User: The target is an HTH arsR-type domain-containing protein: MTQLDTNLVNEAAKIYKVLSNSRRISILFFLRNASKEVDVSTIATTLDLAQPVVSKQLGILEKYNLVKHHKHGTHVFYFLNDPDVLSMIDAMIEHVEHTAKEHPTNLY

The starting binder is a nanobody: ELQLVESGGGLVQAGGSLTVSCAASGRTDSIYAMGWSRQAPGKERELVAGIRGRGVTKYADTVKGRFTISRDNAKNTLYLQMNSLKPEDTAMYYCAARVWVAVDTFPTYWGQGTQVTVSG

Modelled complex:
């Protein structure tokens, strides 16, 4: 494989634009740190965001296959399941934790 | 508001073991990470051990292999099992938590501490 298809490069760039947002990054980090799938109200309370804002960000993330959802009754739960997405998020968390000088005294 | 209360400190002989606990209450669903720090007389506070979601842990080099951090999410309680204790482990042990309060804001909350004294 000597070169990427121009279409593949453009699709990858769209994903990085989606990730270039502090609200969406925070949602991904929260979901990765969670031990189980999480409903919208818990995400909203944790990040101090209105639920419609959270739902919109989750919709954008799901459009690009970065999160998935399950419905259980009237509740919608979100989670991360794609191994490639998990690896990408883990690498970013580890990089940020490794290089963060503001963690020298106490915790992660 | 999050509250952290330590317990289990005391006097123990060198080579002995002790478990300290930290009960968390309040907005515990927003906790990103928890940990233990300690401060000996005349020294700066230092990280002893930390734990975050999915059970990811880290330890200070001085306690690796001797101390084990764990968390019971159902009880919202953090533990530090300390084995093979040395006089140098004598310190006030503080529970700490980093908590999401907003998208980019993770203040650290501290308990009042519990004293561990290792006699030689």
């Amino acid at each position: 494989m000597t070169q990427l298809d121009t279409n593949l490069v453009n699709e990858a760039a769209k994903i990085y634009k989606v990730l270039s947002n502090s609200r969406r990054i925070s949602i991904l980090f929260f979901l990765r740190n969670a031990s189980k799938e999480v409903d919208v109200s818990t995400i909203a309370t944790t990040l101090d965001l209105a639920q419609p804002v959270v739902s919109k960000q989750l919709g954008i993330l799901e459009k690009y296959n970065l999160v998935k959802h399950h419905k259980h009754g009237t509740h919608v739960f979100y989670f991360l399941n794609d191994p490639d997405v998990l690896s990408m998020i883990d690498a970013m968390i580890e990089h940020v934790e490794h290089t963060a000088k503001e963690h020298p005294t106490n915790l992660y | 508001e999050l509250q952290l209360v330590e317990s289990g400190g005391g006097l123990v002989q060198a080579g002995g073991s002790l478990t300290v606990s930290c009960a968390a209450s309040g907005r515990t669903d927003s906790i990103y990470a928890m940990g233990w720090s300690r401060q000996a007389p005349g020294k700066e506070r230092e990280l002893v051990a930390g734990i975050r979601g999915r059970g990811v842990t880290k330890y200070a080099d001085t306690v690796k292999g001797r101390f084990t951090i764990s968390r019971d999410n159902a009880k919202n309680t953090l533990y530090l099992q300390m084995n093979s204790l040395k006089p140098e482990d004598t310190a006030m042990y503080y529970c700490a938590a980093r908590v999401w309060v907003a998208v980019d804001t993770f203040p650290t909350y501290w308990g009042q501490g519990t004293q561990v004294t290792v006699s030689g």

Where do they meet?

Advisor: The site includes target helix residues from S22 to N33, T46 and L47, an acidic patch at D90, E94 and E97, and the tail ending in L107 and Y108. Numbering is sequential along each chain, not an antibody scheme. Every structure here is a computational estimate, as is every gain, loss or tie. Each mutant is compared with the baseline, the best design so far.

User: What does A96T do?

Advisor: Binder A96, in CDR3, rests against target L107. The mutant is predicted to bind worse and has no reliable pose. A branched threonine may fit poorly beside the tail, though there are no contacts to confirm it.

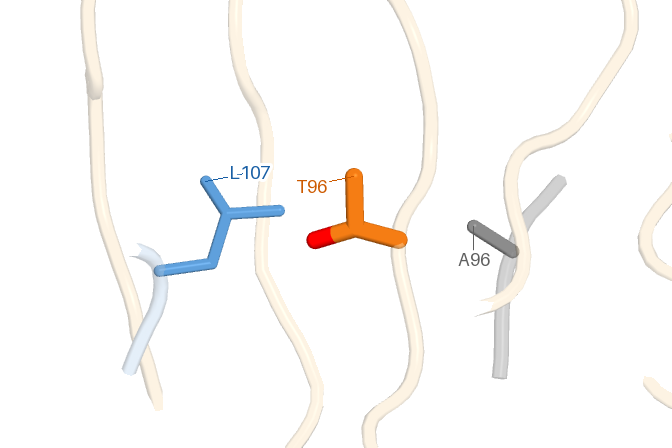
Binder edit A96T near target L107, with the old side chain gray, the new one orange and target residues blue. These views use one predicted model apiece and draw its polar contacts as dashes; some don't hold up in repeat predictions, and the text doesn't count them.

User: And V103Y?

Advisor: V103, in CDR3, lies against target S22, R23 and L49, and its backbone hydrogen-bonds to target S26 and L47. The modelled interface improves, making this the baseline. Tyrosine keeps those contacts and also presses on S26, so its ring probably covers the helix more fully.

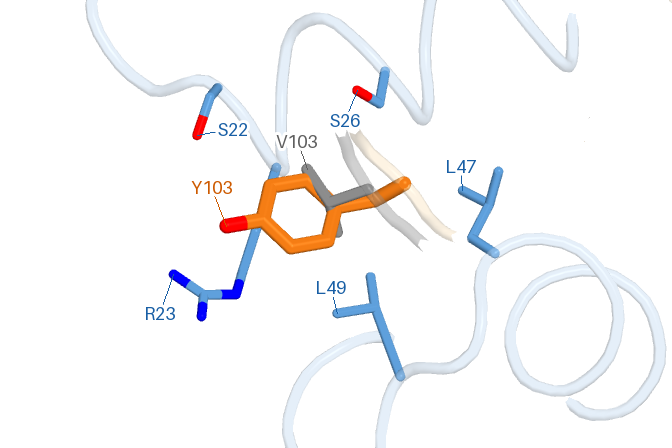
V103Y with target S22, R23, S26, L47 and L49.

User: What about V56H?

Advisor: V56, in CDR2, contacts target Y108 through packing and a backbone hydrogen bond. Predicted binding is about the same, so valine stays. Histidine adds a hydrogen bond to Y108, which may only repay the cost of shedding water.

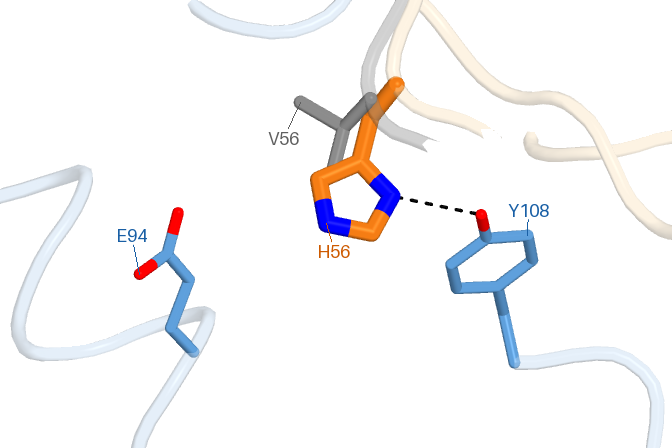
V56H beside target E94 and Y108.

User: Suppose R98I, W100Q and A102W come together?

Advisor: All are in CDR3. R98 leans on target L107 and hydrogen-bonds to the Y108 backbone, W100 covers target S26, F29, F30, T46 and L47, and A102 grazes target T46 to D48. The calculation strongly disfavors the mutant and cannot place it reliably. Losing the broad aromatic surface, losing the tail bond or adding bulk could each be responsible.

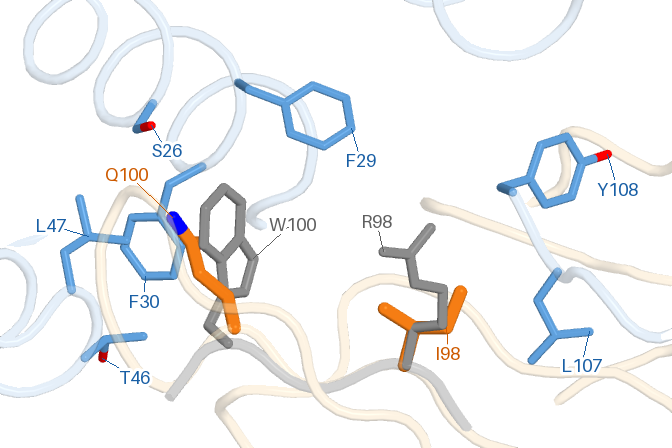
W100Q and R98I laid onto the baseline pose, with target F29, F30, T46, L47, L107 and Y108.

User: How do S30D and Y32F fare?

Advisor: In CDR1, S30 brushes target T46, while Y32 sits against target N33, bonds to it through the backbone and hydrogen-bonds to target E97. The modelled interaction gets much weaker, with no dependable pose. Phenylalanine lacks the hydroxyl that suits E97, but the aspartate's charge could also matter.

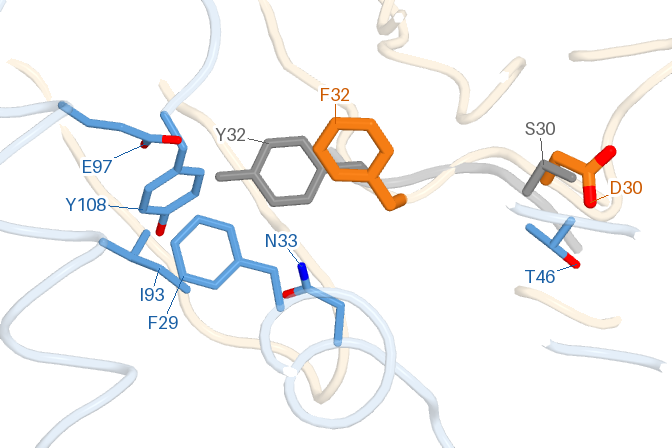
Y32F and S30D with target F29, N33, T46 and E97.

User: What happens with G53N?

Advisor: The backbone of G53, in CDR2, hydrogen-bonds to target N33. The modelled interface deteriorates. Asparagine hardly reaches N33, binder Y32 loses its bonds to target N33 and E97, and binder V56 stops packing against the tail. Glycine probably allows a close approach that a side chain disturbs.

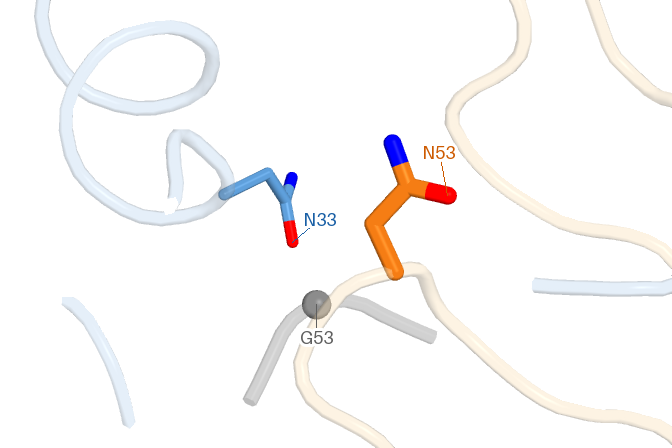
G53N beside target N33.

User: And K58S with R98Q?

Advisor: K58, in CDR2, lies along target Y108 and bonds to it through the backbone, while R98 holds target L107 and the Y108 backbone. The pair is computed to be highly unfavorable, and its placement is uncertain. Shorter, neutral side chains may fail to hold the tail, though neither edit is isolated.

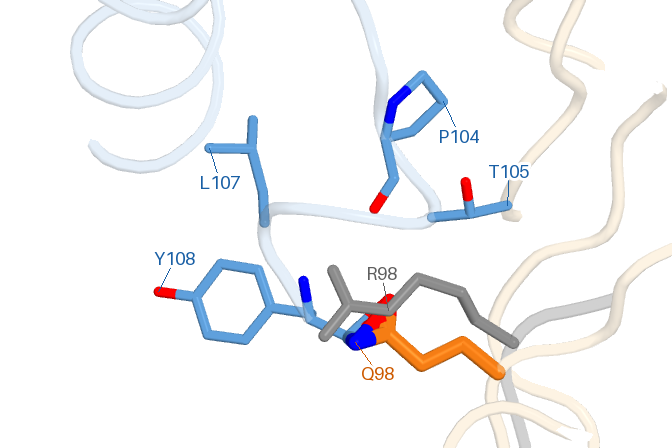
R98Q with target P104, T105, L107 and Y108.

User: What if V56H is paired with F106L?

Advisor: V56 touches target Y108 as before, and binder F106, in CDR3, has no lasting target contact. The mutant is predicted to bind better, and both edits enter the baseline. H56 keeps the backbone bond but not the packing, L106 stays off the target, and binder W100 loses its packing against target F29. Since V56H alone is neutral, F106L or the pairing seems responsible, but the contacts do not explain how.

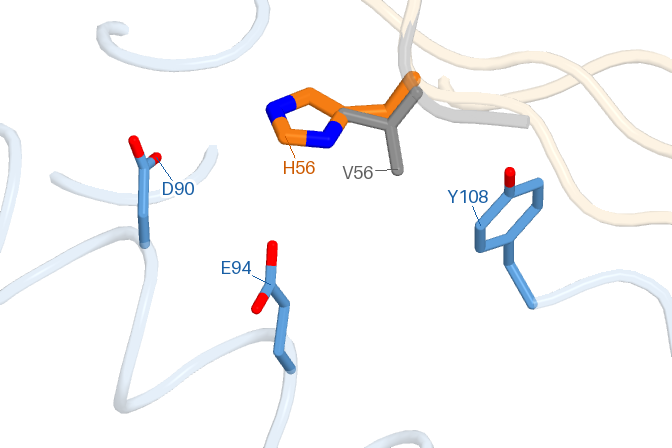
V56H with target D90, E94 and Y108.

User: What does Y32N do?

Advisor: Binder Y32 links target N33 and E97. The edit is disfavored by the calculation. Asparagine hydrogen-bonds to N33 and, along with binder W100, meets target F29, but the E97 bond goes, and binder R45 and T57 lose contacts with the tail. It is probably too short to span the gap that tyrosine bridges.

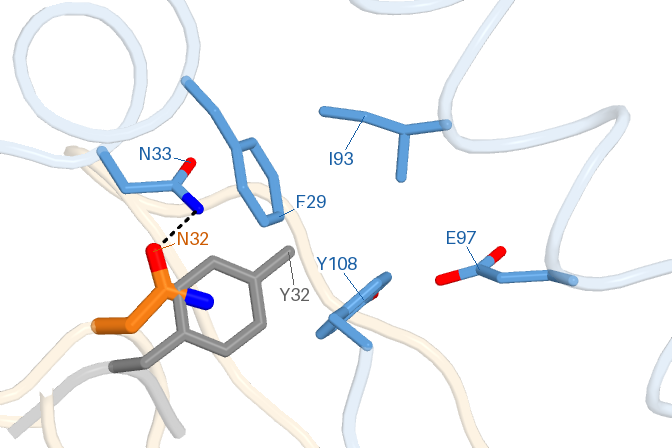
Y32N with target F29, N33, I93, E97 and Y108.

User: How about S30R, R52L and Y103T?

Advisor: S30 skims target T46. R52, in CDR2, forms a salt bridge with target E97 and rests on Y108, while binder Y103 covers target S22, R23 and L49. Predicted binding is far worse, and no trustworthy pose emerges. Leucine cannot pair with an acid and threonine offers less surface than tyrosine, so several losses may add up.

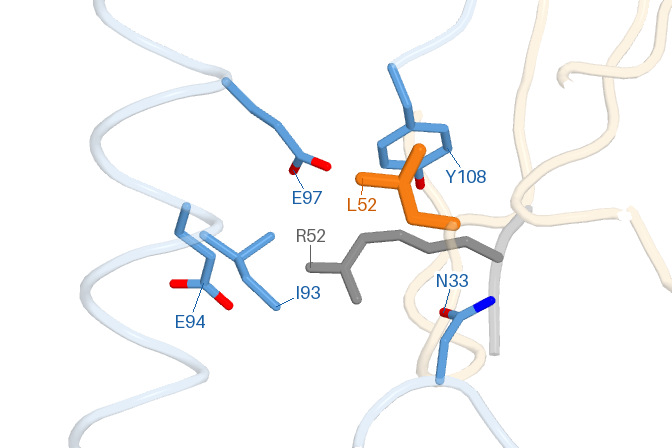
R52L laid onto the baseline pose, with target N33, I93, E94, E97 and Y108.

User: And R52G, A96V and A97L?

Advisor: R52 engages target E97 and Y108, and both CDR3 alanines lightly touch target L107. The modelled interface deteriorates sharply. V96 now nestles against L107 and binder W110 against target P104, but binder L97 makes no steady contact, the salt bridge vanishes, and binder Y32, R45 and T57 lose contacts. The extra nonpolar packing apparently cannot offset these losses, although the edits cannot be judged separately.

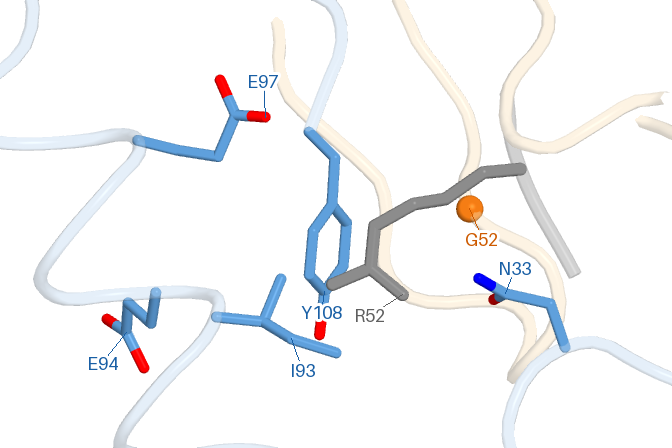
R52G with target N33, I93, E94, E97 and Y108.

User: What comes of Y32F, G55S and H56R?

Advisor: Y32 bonds to target N33 and E97, G55 in CDR2 has no regular partner, and the H56 backbone bonds to target Y108. The modelled interaction gets weaker. R56 forms salt bridges with target D90 and E94 but nears the like-charged target R32, and S55 finds no partner. F32 meets target F29 and loses E97. Every mutant replacing Y32 so far is disfavored, which suggests that its hydroxyl matters.

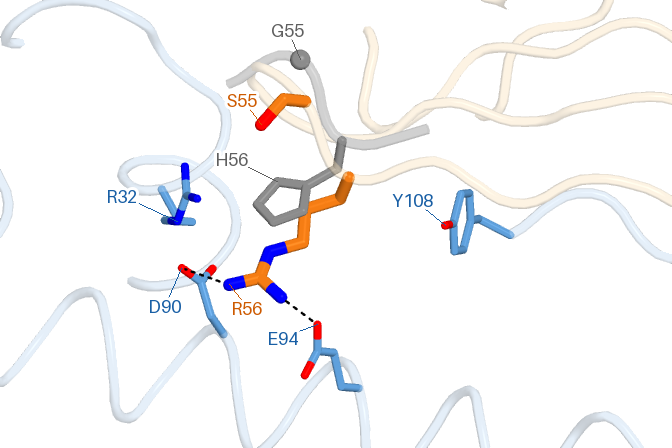
H56R and G55S with target R32, D90, E94 and Y108.

User: What about D29E, S30A and A102S?

Advisor: D29, in CDR1, has no steady contact, S30 brushes target T46, and A102 skims target T46 to D48. The calculation favors the mutant, which becomes the baseline. E29 just reaches target F30 and T46, A30 and S102 keep their light contacts, and binder K58 gains a hydrogen bond to the target N106 backbone. A subtle repositioning may be the reason, with no single edit earning the credit.

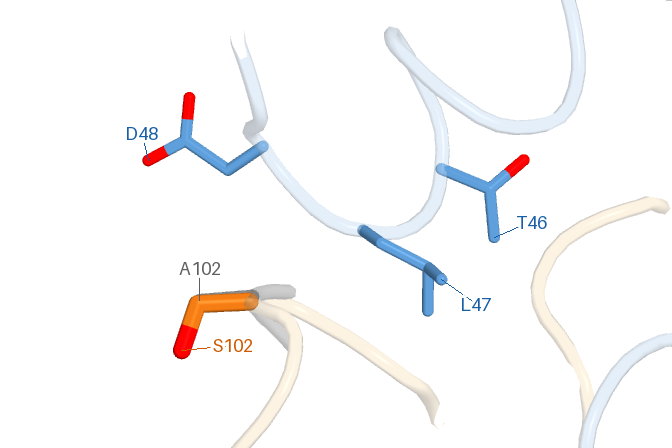
A102S beside target T46, L47 and D48.

User: And S102F?

Advisor: Binder S102 sits at the edge of target T46, L47 and D48. The mutant is predicted to bind much worse and lacks a credible pose. Alanine and serine are accepted here, whereas phenylalanine and the earlier tryptophan combination are not, suggesting too little room for a ring.

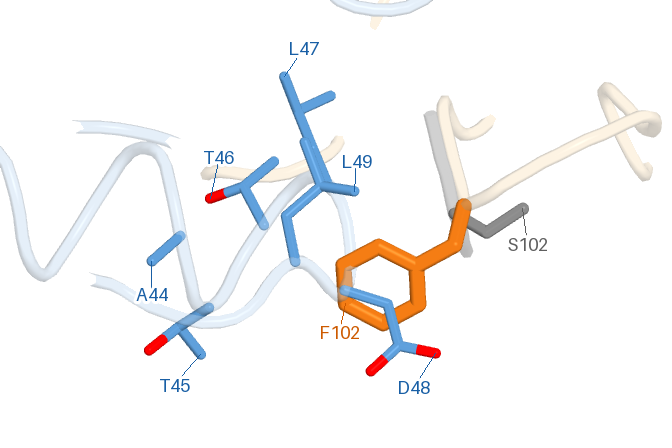
S102F laid onto the baseline pose, with target A44 through L49.

User: How do I31S and I51F fare?

Advisor: I31, in CDR1, only grazes target N33, as I51, in CDR2, does target Y108. The pair is computed to be very unfavorable, with no reliable placement. Such faint contacts do not explain this; perhaps one or both isoleucines support the loops carrying binder Y32 and R52.

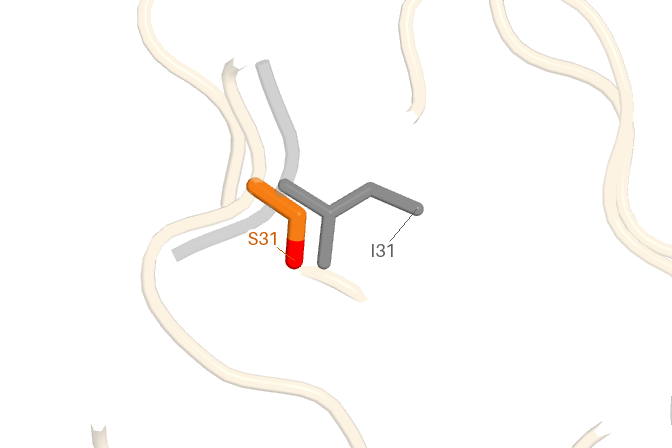
I31S laid onto the baseline pose, with no target residue close enough to draw.

User: What does P107A do?

Advisor: Binder P107, in CDR3, makes no sustained target contact. The modelled interaction gets stronger, and the edit joins the baseline. Alanine also stays off the target, but binder R52 gives up its salt bridge with target E97, packs and hydrogen-bonds with N33, and approaches R32. Binder Y32 loses its bond to target N33, and binder K58 its bond to target N106. Removing proline's constraint may let the loops settle differently, though these exchanges do not clearly explain the gain.

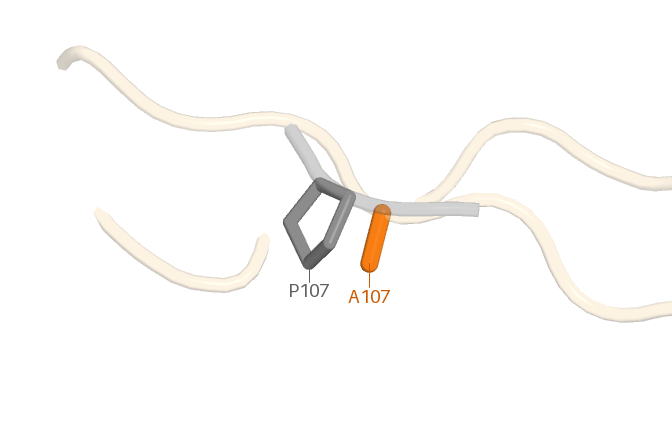
P107A, with no target residue close enough to draw.

User: And H56R by itself?

Advisor: In this baseline, H56 touches and hydrogen-bonds to target D90. The modelled interface is about as good as before, so histidine stays. Arginine forms salt bridges with target D90 and E94, but desolvating and ordering its long side chain may cancel the benefit.

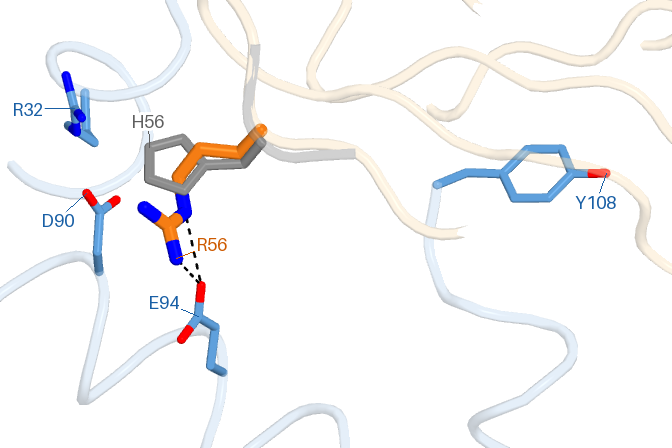
H56R with target R32, D90, E94 and Y108.

User: What about R52F, V101N and Y103L?

Advisor: R52 now forms salt bridges with target D90 and E94 and contacts N33, I93 and Y108. Binder V101, in CDR3, brushes target T46 and D48, and binder Y103 covers target S22, R23 and L49. The mutant is heavily disfavored by the calculation, and its pose is unresolved. Losing the positive charge plausibly contributes, as in the other mutants replacing R52, but each of those also carries further edits.

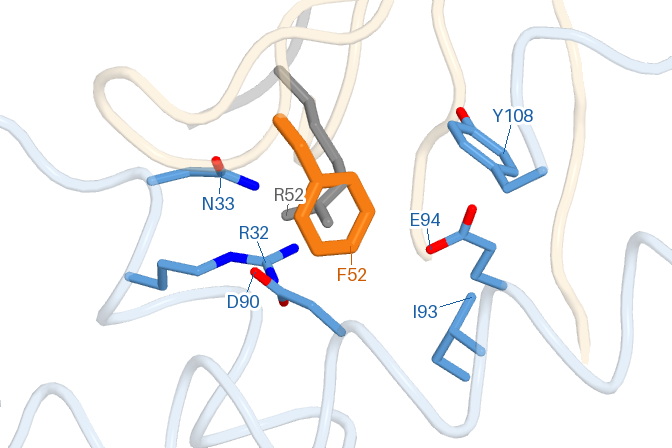
R52F with target R32, N33, D90, I93, E94 and Y108.

User: Which design comes out best overall?

Advisor: The one carrying D29E, S30A, V56H, A102S, V103Y, F106L and P107A. It is predicted to bind far better than the start, with a confidently modelled interface. Its sequence is: ELQLVESGGGLVQAGGSLTVSCAASGRTEAIYAMGWSRQAPGKERELVAGIRGRGHTKYADTVKGRFTISRDNAKNTLYLQMNSLKPEDTAMYYCAARVWVSYDTLATYWGQGTQVTVSG

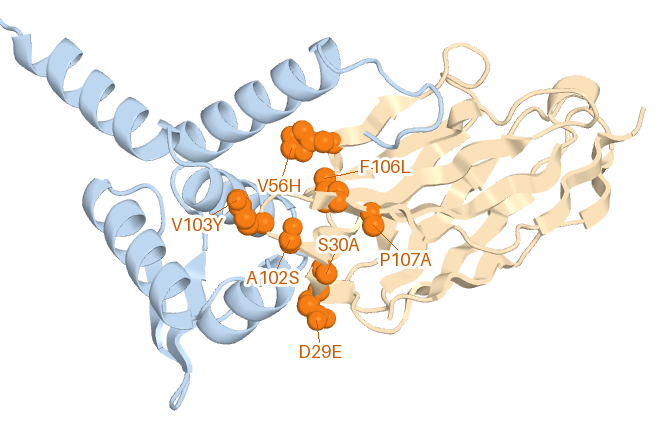
The final complex, with the target pale blue, the binder pale orange and side chains that differ from the start as orange spheres.

User: What does this target want from a binder?

Advisor: The predictions favor aromatic side chains in CDR3: tyrosine at 103 against target S22, R23 and L49, and tryptophan at 100 over target F29, F30, T46 and L47. They favor binder R52 facing the acidic helix, Y32 reaching target E97, and G53 close to target N33, with binder K58 and R98 holding the target's tail. The support for binder positions 52, 58, 98 and 100 comes only from contacts and combined edits.

The calculations accept histidine or arginine at binder 56 and favor alanine over proline at 107, showing that residues off the interface can matter. They disfavor a bulky ring at 102, threonine at 96, and asparagine at 32 or 53. An added hydrogen bond or salt bridge does not by itself ensure better predicted binding.